The target is the Tol-pal system-associated acyl-CoA thioesterase from Pseudomonadota.

Target sequence: MTAKAHILPLRVYYEDTDAAGVVYHANYLRFMERGRAEFLRELGHDLTALRAGSGINWAVKRLAIEYIAPGRLDDALLVVTTVEALRGASVDLRQQVKRGDTMLTDSTLTLVCMNEAGRPVRLPSDARRALGERTTADRDDVTPD

Starting antibody Fv, with its heavy (HC) and light (LC) chains each numbered sequentially: VH: QVQLVQSGAEVKKPGSSVKVSCKASGGSFRSHIVSWVRQAPGQGLEWMGWIIIHVGDTNYAQKFQGRVIITADESSNTAYMELNSLKSEDTAVYYCAKISYTLDITKPPSDLEIDIIWGQGTMVTVSS VL: DIVLTQTPLSLPVSLGDQASISCRSSQSLVDKDGNIFLHWYLQKPGQSPKLLIYKVSNRASGVPDRFSGSGSGTDFTLKISRVEAEDLGVYFCSQHLFFGTETFGAGTKLELK

The two are predicted to dock like this:
């Protein structure tokens, strides 16, 4: 079990900022999504390939975000992703956007694995294993939501 | 456990170009930064530039601006450094280094952890 | 441009000695958020550099606790409490601005007297 978070470095570009010169609050969600995509790719789970092969896709079920400090044009940001819990059909993540050691946002979210009918389905076994190796908690709970 | 394996030594004539490769083995480097640093014989370390792999964004040292091109091929986990218009002063060992960031998640919120691993180096000799 | 000045450039020692190496920056390395990305490397003969200390005082994985780093602002120090044969080589300090430039000190050769 690894105790290390996944970190995606990225830079704030002009299109990410609003008229006040700071990152528009909704764009943090886009940064976080890129972080999740790269995290899963490193674990060997290309989201596009998974959907095409099995008709399964990931959806955000729930997200809570705290905006702590502003990001600005040309800032160098880190998207931090940790796995907090695994269930049968879902994974709870914590995602932070940082500038160096300074936290800009802190969020928790639940991803759910769904079929074409929009119903939760069990995580594929290889995805469950890879995510379990990254979980912060010592949890026995693998039941569906 | 990512290891960086660089291409072999090269002997080049002045005015030509060299392209050094740096392949990550044992893992992906797509979410990382690759820095290029050279060391002339008996000299210190000289930064050339870096690339943020997943975006392709680069930054070059002023000394090398216009002569250096840093690229990556994400499908092969390989970064490249190309140095043009070679001079005898460019004789050096060229290193790639991968910069990784993480946090120890078993502890209360903590400071950013940084890991930097280096390739074995590539000797480039420019002789007239 | 940031210049890192290391002293001494050569440090002759006997095994078991305490060693201290200084790195001075031409300007403060404290960024707008209070971060300091100042690192120390050891390069043994014929080898690539290896990270010893990151962010002033944090030992990299596998680095013995006889190595310690300290400092603030413009003045930084690497200490070796008891030099061993495997510690011989050239020590570099470096800095990087996050997504900016990188700079290296000229090096300090730790060698047997």
């Amino acid at each position: 079990m690894t105790a290390k978070a996944h970190i995606l470095p990225l830079r704030v570009y002009y299109e990410d900022t609003d008229a006040a010169g700071v990152v528009y609050h909704a764009n943090y969600l886009r940064f976080m999504e890129r972080g999740r995509a790269e995290f899963l790719r490193e674990l060997g789970h290309d989201l596009t390939a998974l959907r095409a092969g099995s008709g399964i896709n990931w959806a955000v079920k729930r997200l809570a975000i705290e905006y702590i400090a502003p990001g600005r044009l040309d800032d160098a940001l880190l998207v931090v992703t940790t796995v907090e819990a695994l269930r049968g059909a879902s994974v709870d993540l914590r995602q932070q956007v940082k500038r160096g050691d300074t936290m800009l946002t802190d969020s928790t979210l639940t991803l759910v694995c769904m079929n074409e009918a929009g119903r939760p389905v069990r995580l594929p076994s290889d995805a469950r294993r890879a995510l379990g190796e990254r979980t912060t908690a010592d949890r026995d709970d693998v039941t569906p939501d | 456990q990512v290891q960086l394996v660089q291409s072999g030594a090269e002997v080049k004539k002045p005015g030509s170009s060299v392209k050094v490769s740096c392949k990550a083995s044992g893992g992906s480097f797509r979410s990382h930064i690759v820095s290029w640093v050279r060391q002339a014989p008996g000299q210190g370390l000289e930064w050339m530039g870096w690339i943020i792999i997943h975006v392709g964004d680069t930054n070059y040292a002023q000394k090398f601006q216009g002569r250096v091109i840093i690229t990556a091929d994400e499908s092969s986990n390989t970064a490249y450094m190309e140095l043009n218009s070679l001079k005898s002063e460019d004789t050096a060992v060229y290193y790639c280094a991968k910069i990784s960031y993480t946090l120890d998640i078993t502890k209360p919120p903590s400071d950013l952890e940084i890991d930097i691993i280096w390739g074995q180096g590539t000797m480039v000799t420019v002789s007239s | 441009d940031i210049v890192l000045t290391q002293t001494p450039l050569s440090l002759p020692v006997s095994l078991g000695d305490q060693a201290s190496i200084s790195c001075r920056s031409s300007q403060s390395l404290v960024d707008k958020d209070g971060n300091i990305f100042l690192h120390w490397y050891l390069q043994k003969p014929g080898q690539s550099p290896k990270l010893l200390i990151y962010k002033v005082s944090n030992r990299a994985s596998g680095v013995p606790d006889r190595f310690s780093g300290s400092g603030s602002g413009t003045d930084f120090t690497l200490k070796i409490s008891r030099v061993e044969a495997e510690d011989l080589g050239v020590y570099f300090c470096s800095q990087h601005l996050f997504f900016g430039t990188e700079t290296f000190g000229a090096g300090t050769k730790l060698e047997l007297k």

Nothing here was measured in an experiment; all structures and binding effects are computational predictions.

## Step 1: HC R30->W + HC L103->W

HC R30 lay against target E38 and R41, forming a salt bridge with E38, while HC L103 shared a backbone hydrogen bond with target A5. With both changed to tryptophan, predicted affinity fell sharply. No reliable pose emerged, so the lost charge, the added bulk or both could be responsible.

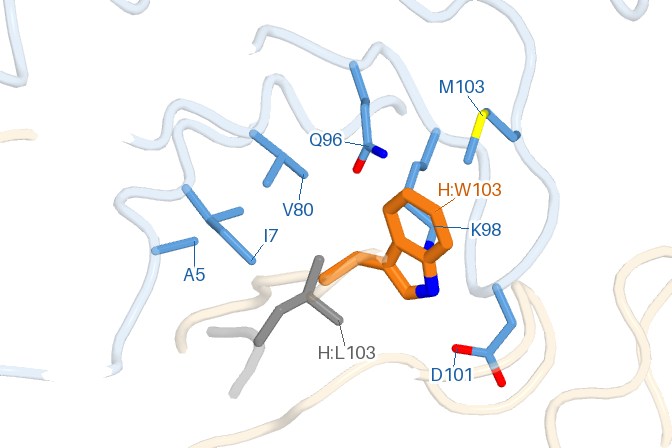
HC L103->W overlaid on the earlier pose near target A5, I7 and V80, with the old side chain gray, the new one orange and target residues blue. Only one of the repeated predictions is pictured each time, with dashes for its possible hydrogen bonds; the text follows the consensus of the predictions, so the two can differ.

## Step 2: LC F98->I

LC F98 rested on target A76 and L78. Carrying isoleucine, the binder was predicted to bind about as well as the starting design, which was retained. The smaller side chain reached A76 but not L78, and some packing elsewhere disappeared, so the ring appears dispensable.

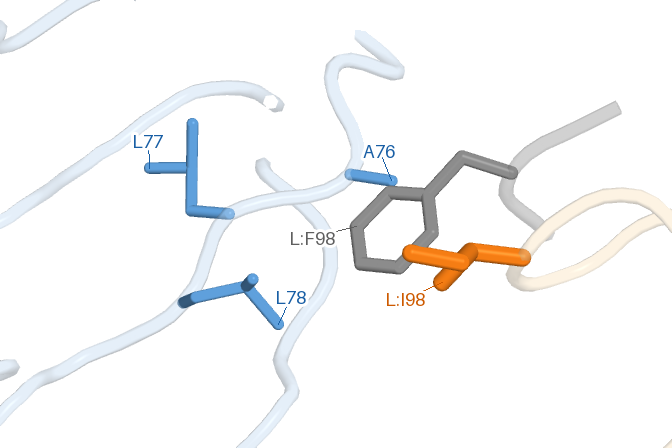
LC F98->I beside target A76, L77 and L78.

## Step 3: HC I105->V

HC I105 made a backbone hydrogen bond with target A3 and nestled among A3, K4, A5, T82 and T136. With valine, the binder was expected to attach about as firmly, and the mutation was not kept. Valine let go of K4 and A5 but held the rest, which apparently sufficed.

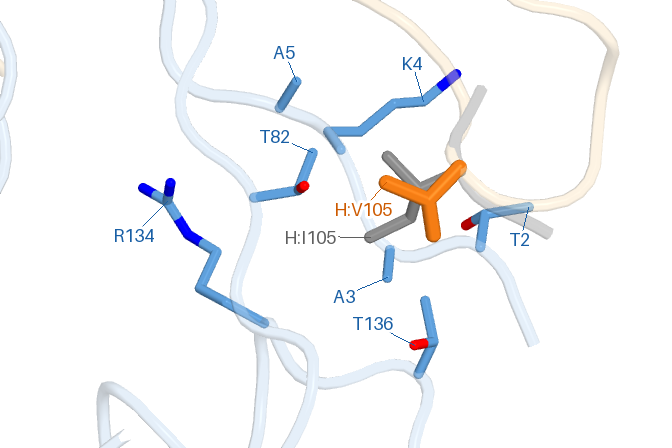
HC I105->V among target A3, K4, A5, T82 and T136.

## Step 4: HC Y101->I + LC K32->R

HC Y101 covered target I7 and L78, and LC K32 formed a salt bridge with target D75 beside the positive R99. Predicted affinity worsened with this pair, and the binder could not be placed reliably. Isoleucine may cover the patch less well, or arginine may crowd R99.

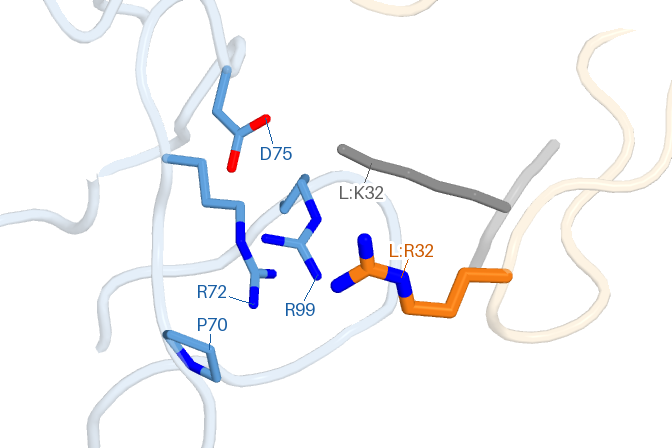
LC K32->R overlaid on the earlier pose near target D75 and R99.

## Step 5: HC L112->F + LC F99->L

HC L112 touched target L78, and LC F99 touched target P9, L10 and A76; their backbones hydrogen-bonded to target D101 and R11, respectively. Carrying both mutations, the binder had weaker modelled binding than the best design so far. Its pose was uncertain, but since both positions stayed hydrophobic, shape probably matters for at least one.

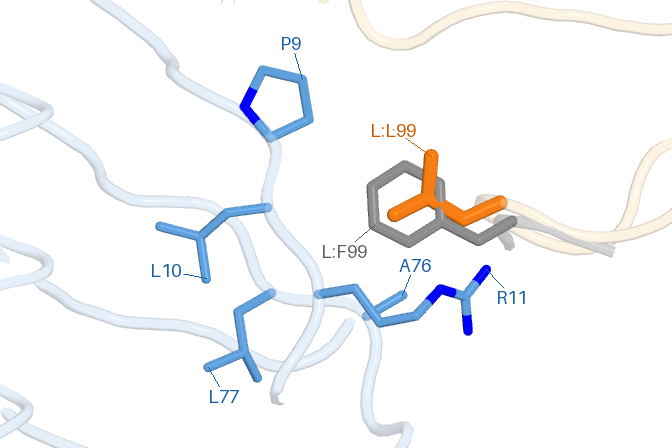
LC F99->L beside target P9, L10, R11 and A76.

## Step 6: HC Y101->R

This time the tyrosine over target I7 and L78 changed alone. With arginine there, the binder was expected to attach far less firmly, and no dependable pose was found. A charged group is likely a poor replacement for a ring lying on hydrophobic side chains.

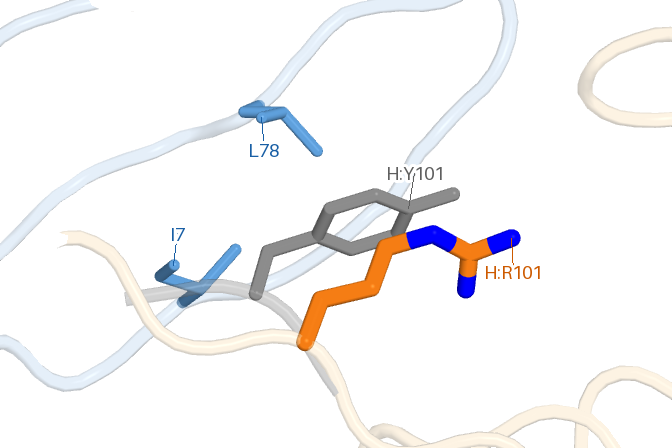
HC Y101->R beside target I7 and L78.

## Step 7: HC I52->Y

HC I52 only grazed target P9. After the change to tyrosine, computed affinity dropped steeply. There was no trustworthy pose to explain why, though a residue with little target contact may still lack room for a large ring.

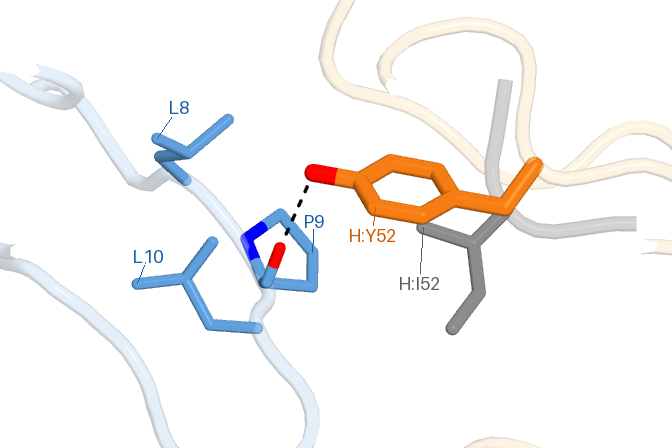
HC I52->Y near target L8, P9 and L10.

## Step 8: HC L112->K

HC L112 leaned on target L78 while its backbone bonded to target D101. Carrying lysine, the binder was badly impaired in predicted binding and had no clear pose. Any attraction to the acidic D101 probably failed to repay the cost of putting a charge against L78.

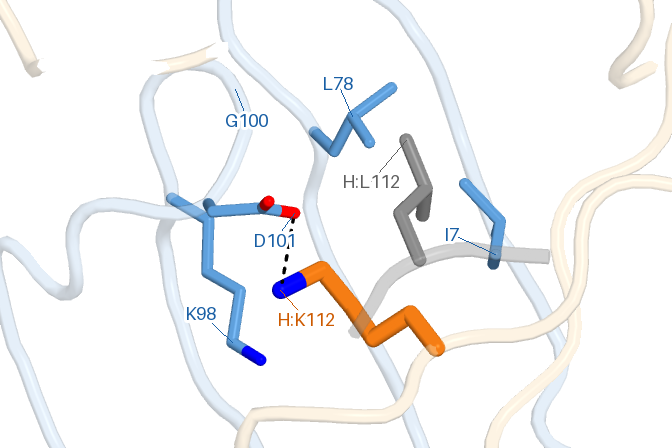
HC L112->K near target L78, K98 and D101.

## Step 9: HC T106->W + LC K55->S

HC T106 brushed target A3, and LC K55 formed a salt bridge with target D101. With these mutations, the binder was expected to hold on much less firmly. No convincing pose resulted. Serine cannot make that salt bridge, but the bulky tryptophan could also be to blame.

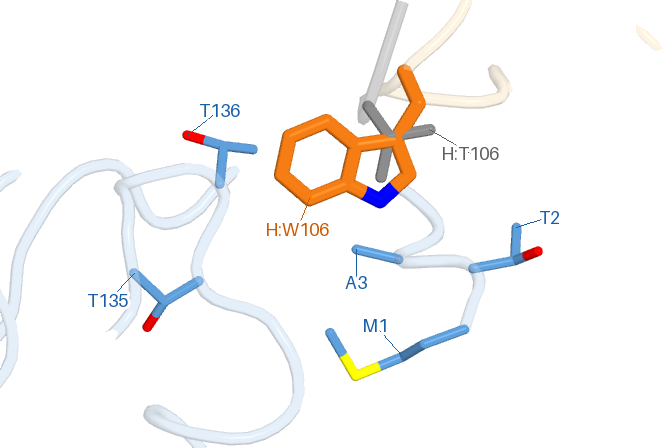
HC T106->W near target T2, A3 and T136.

## Step 10: HC R30->K

HC R30 paired with target E38 while lying against the like-charged R41. Lysine preserved the charge, yet predicted affinity worsened greatly, leaving the starting design still the best so far. The pose was unresolved, but arginine's flat tip may offer hydrogen bonding and stacking that lysine cannot match.

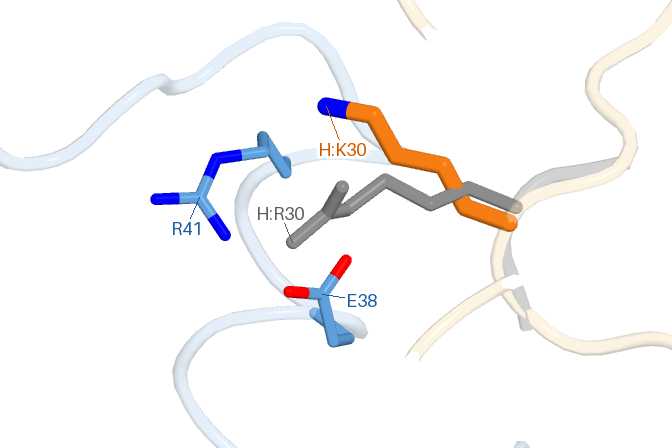
HC R30->K beside target E38 and R41.

## Step 11: HC S31->T + HC D104->P

HC S31 hydrogen-bonded to target E42, and HC D104 scarcely reached target A3. Carrying both mutations, the binder improved in predicted binding and became the best design so far.

Threonine kept the hydrogen bond and added packing against target L8 and E38. Proline only skimmed target T2 and A3, and HC E113 lost its salt bridge to target K4. Threonine's extra methyl may fill a gap, and proline may stiffen its loop, but neither was tried alone.

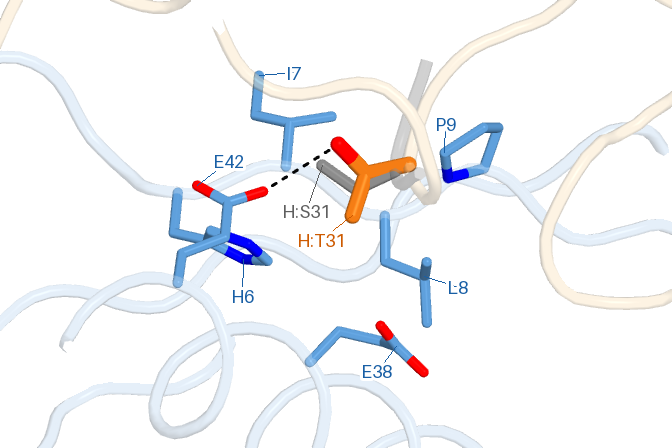
HC S31->T among target L8, E38 and E42.

## Step 12: HC W50->Y

HC W50 lay against target R11. With tyrosine, computed affinity improved, and the mutation was carried forward. A hydrogen bond to R11 replaced the packing contact, suggesting that a smaller ring with a hydroxyl better suits this polar neighbour.

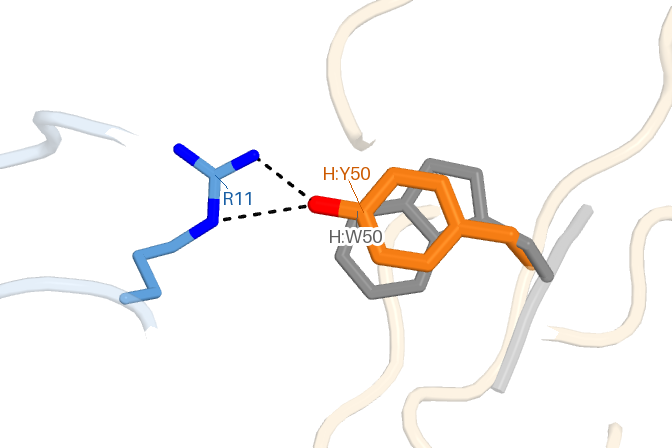
HC W50->Y beside target R11.

## Step 13: HC T31->R + LC F98->W

HC T31 touched target L8 and E38 and bonded to E42, while LC F98 now sat on target A76 and G100. With both enlarged, the binder was expected to attach less firmly, and the pair was dropped.

The modelled pose was different. HC R31 formed salt bridges with target E66 and D106, close to the positive R94, and LC W98 met target V22, H25 and Y67. One or both larger side chains may have fitted the original site poorly.

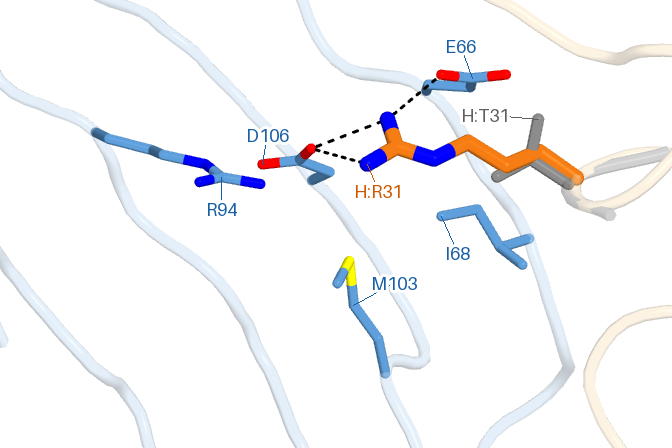
HC T31->R near target E66, I68, R94 and D106, with the old binder overlaid on the new pose.

## Step 14: HC I33->P

HC I33 pressed against target P9. Carrying proline, the binder fell far behind the best design so far in predicted binding. Proline made no lasting target contact. Although HC H32 picked up P9, HC H54 lost its hydrogen bond to that residue's backbone, and packing on target I7 and Y13 was lost too. Proline's restricted backbone may have disturbed the neighbouring loops.

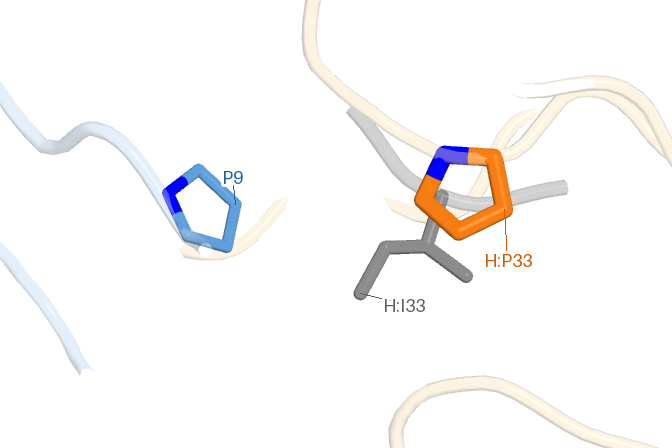
HC I33->P near target P9.

## Step 15: HC R30->N

HC R30 still paired with target E38 and touched R41. With asparagine, the binder was expected to attach far more loosely. The new residue made no stable contact, and the pose shifted, losing contacts with target P9, L78 and V80. Together with the lysine result, this suggests that arginine's particular reach and shape help anchor the binder.

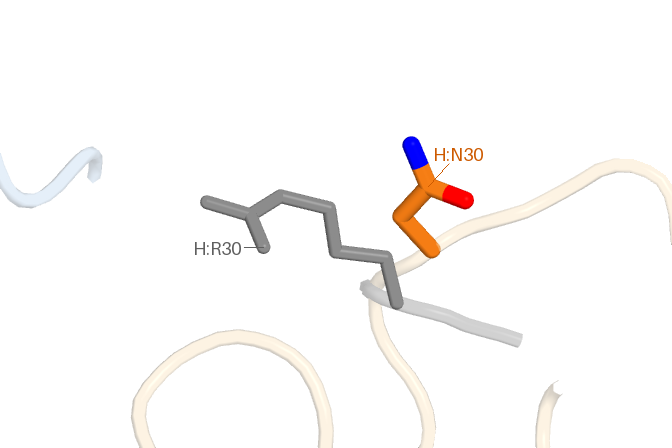
HC R30->N, with the old binder overlaid on the new pose and no target residue near enough to draw.

## Step 16: HC F29->L

HC F29 had no consistent contact with the target. With leucine, predicted affinity improved, making this the best design so far. Leucine did not engage the target either, so contacts do not explain the gain. It might help position the adjacent HC R30 and T31.

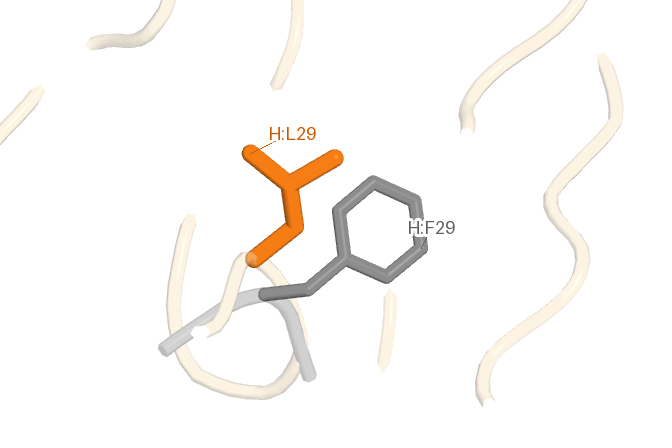
HC F29->L, with no target residue near enough to draw.

## Step 17: HC L103->K + HC I105->L

HC L103 touched target V80, and HC I105 touched target A3, K4, T82 and T136; their backbones bonded to target A5 and A3, respectively. Carrying this pair, the binder was much weaker in modelled binding than the best design so far.

Both backbone bonds survived, HC L105 added contact with target A5, and HC D57 gained a salt bridge to target R11. However, HC K103 no longer packed against V80. A charge beside that hydrophobic residue is a plausible cause, though the mutations were not separated.

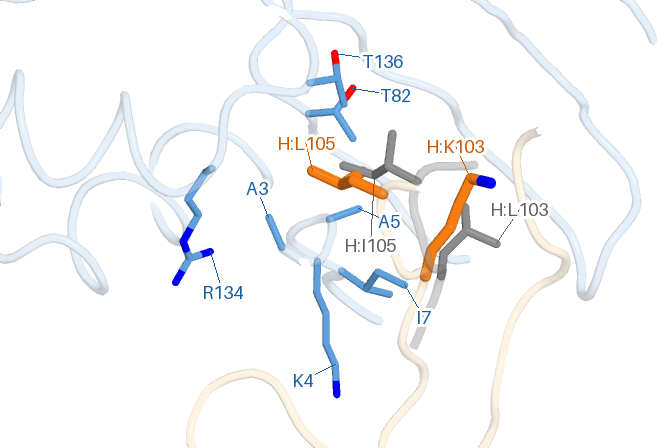
HC L103->K + HC I105->L near target A3, K4, A5, T82 and T136.

## What this target wants

The best design overall came from step 16 and carried HC F29->L + HC S31->T + HC W50->Y + HC D104->P. It was predicted to bind far better than the start, with moderate confidence in the modelled interface.

Its sequence: VH: QVQLVQSGAEVKKPGSSVKVSCKASGGSLRTHIVSWVRQAPGQGLEWMGYIIIHVGDTNYAQKFQGRVIITADESSNTAYMELNSLKSEDTAVYYCAKISYTLPITKPPSDLEIDIIWGQGTMVTVSS VL: DIVLTQTPLSLPVSLGDQASISCRSSQSLVDKDGNIFLHWYLQKPGQSPKLLIYKVSNRASGVPDRFSGSGSGTDFTLKISRVEAEDLGVYFCSQHLFFGTETFGAGTKLELK

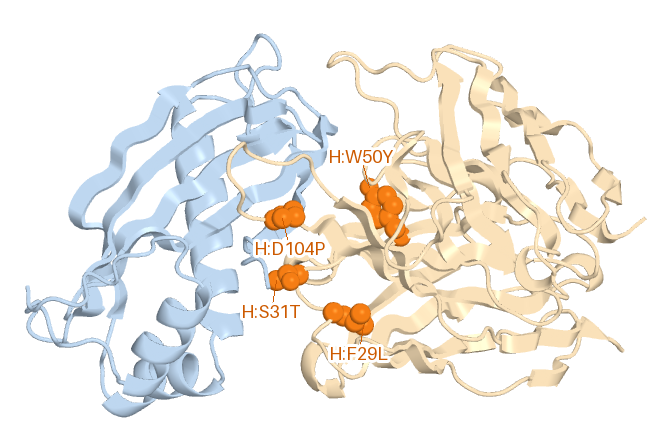
The whole final complex, with the target pale blue, the binder pale orange and side chains that differ from the start as orange spheres.

The predictions favor hydrophobic cover over the target's strands at I7, P9, A76, L78 and V80. It comes from aromatic HC Y101 and LC F99 and aliphatic HC I33, I52, L103 and L112. LC F98 tolerated isoleucine and HC I105 tolerated valine. Backbone bonds from HC L103 and I105 hold the target's N-terminal segment.

Around that patch, they favor specific polar partners: arginine at HC 30 for target E38, tyrosine at HC 50 for target R11, and the backbone of target P9 bonded by HC H54. The best design also kept LC K32 and K55 opposite target D75 and D101. Threonine at HC 31 and proline at HC 104 were favored as a pair, and leucine at HC 29 despite its lack of steady contact.

They argue against replacing HC R30, even with lysine, and against positive charges on the hydrophobic patch, a large ring at HC 52 or proline at HC 33.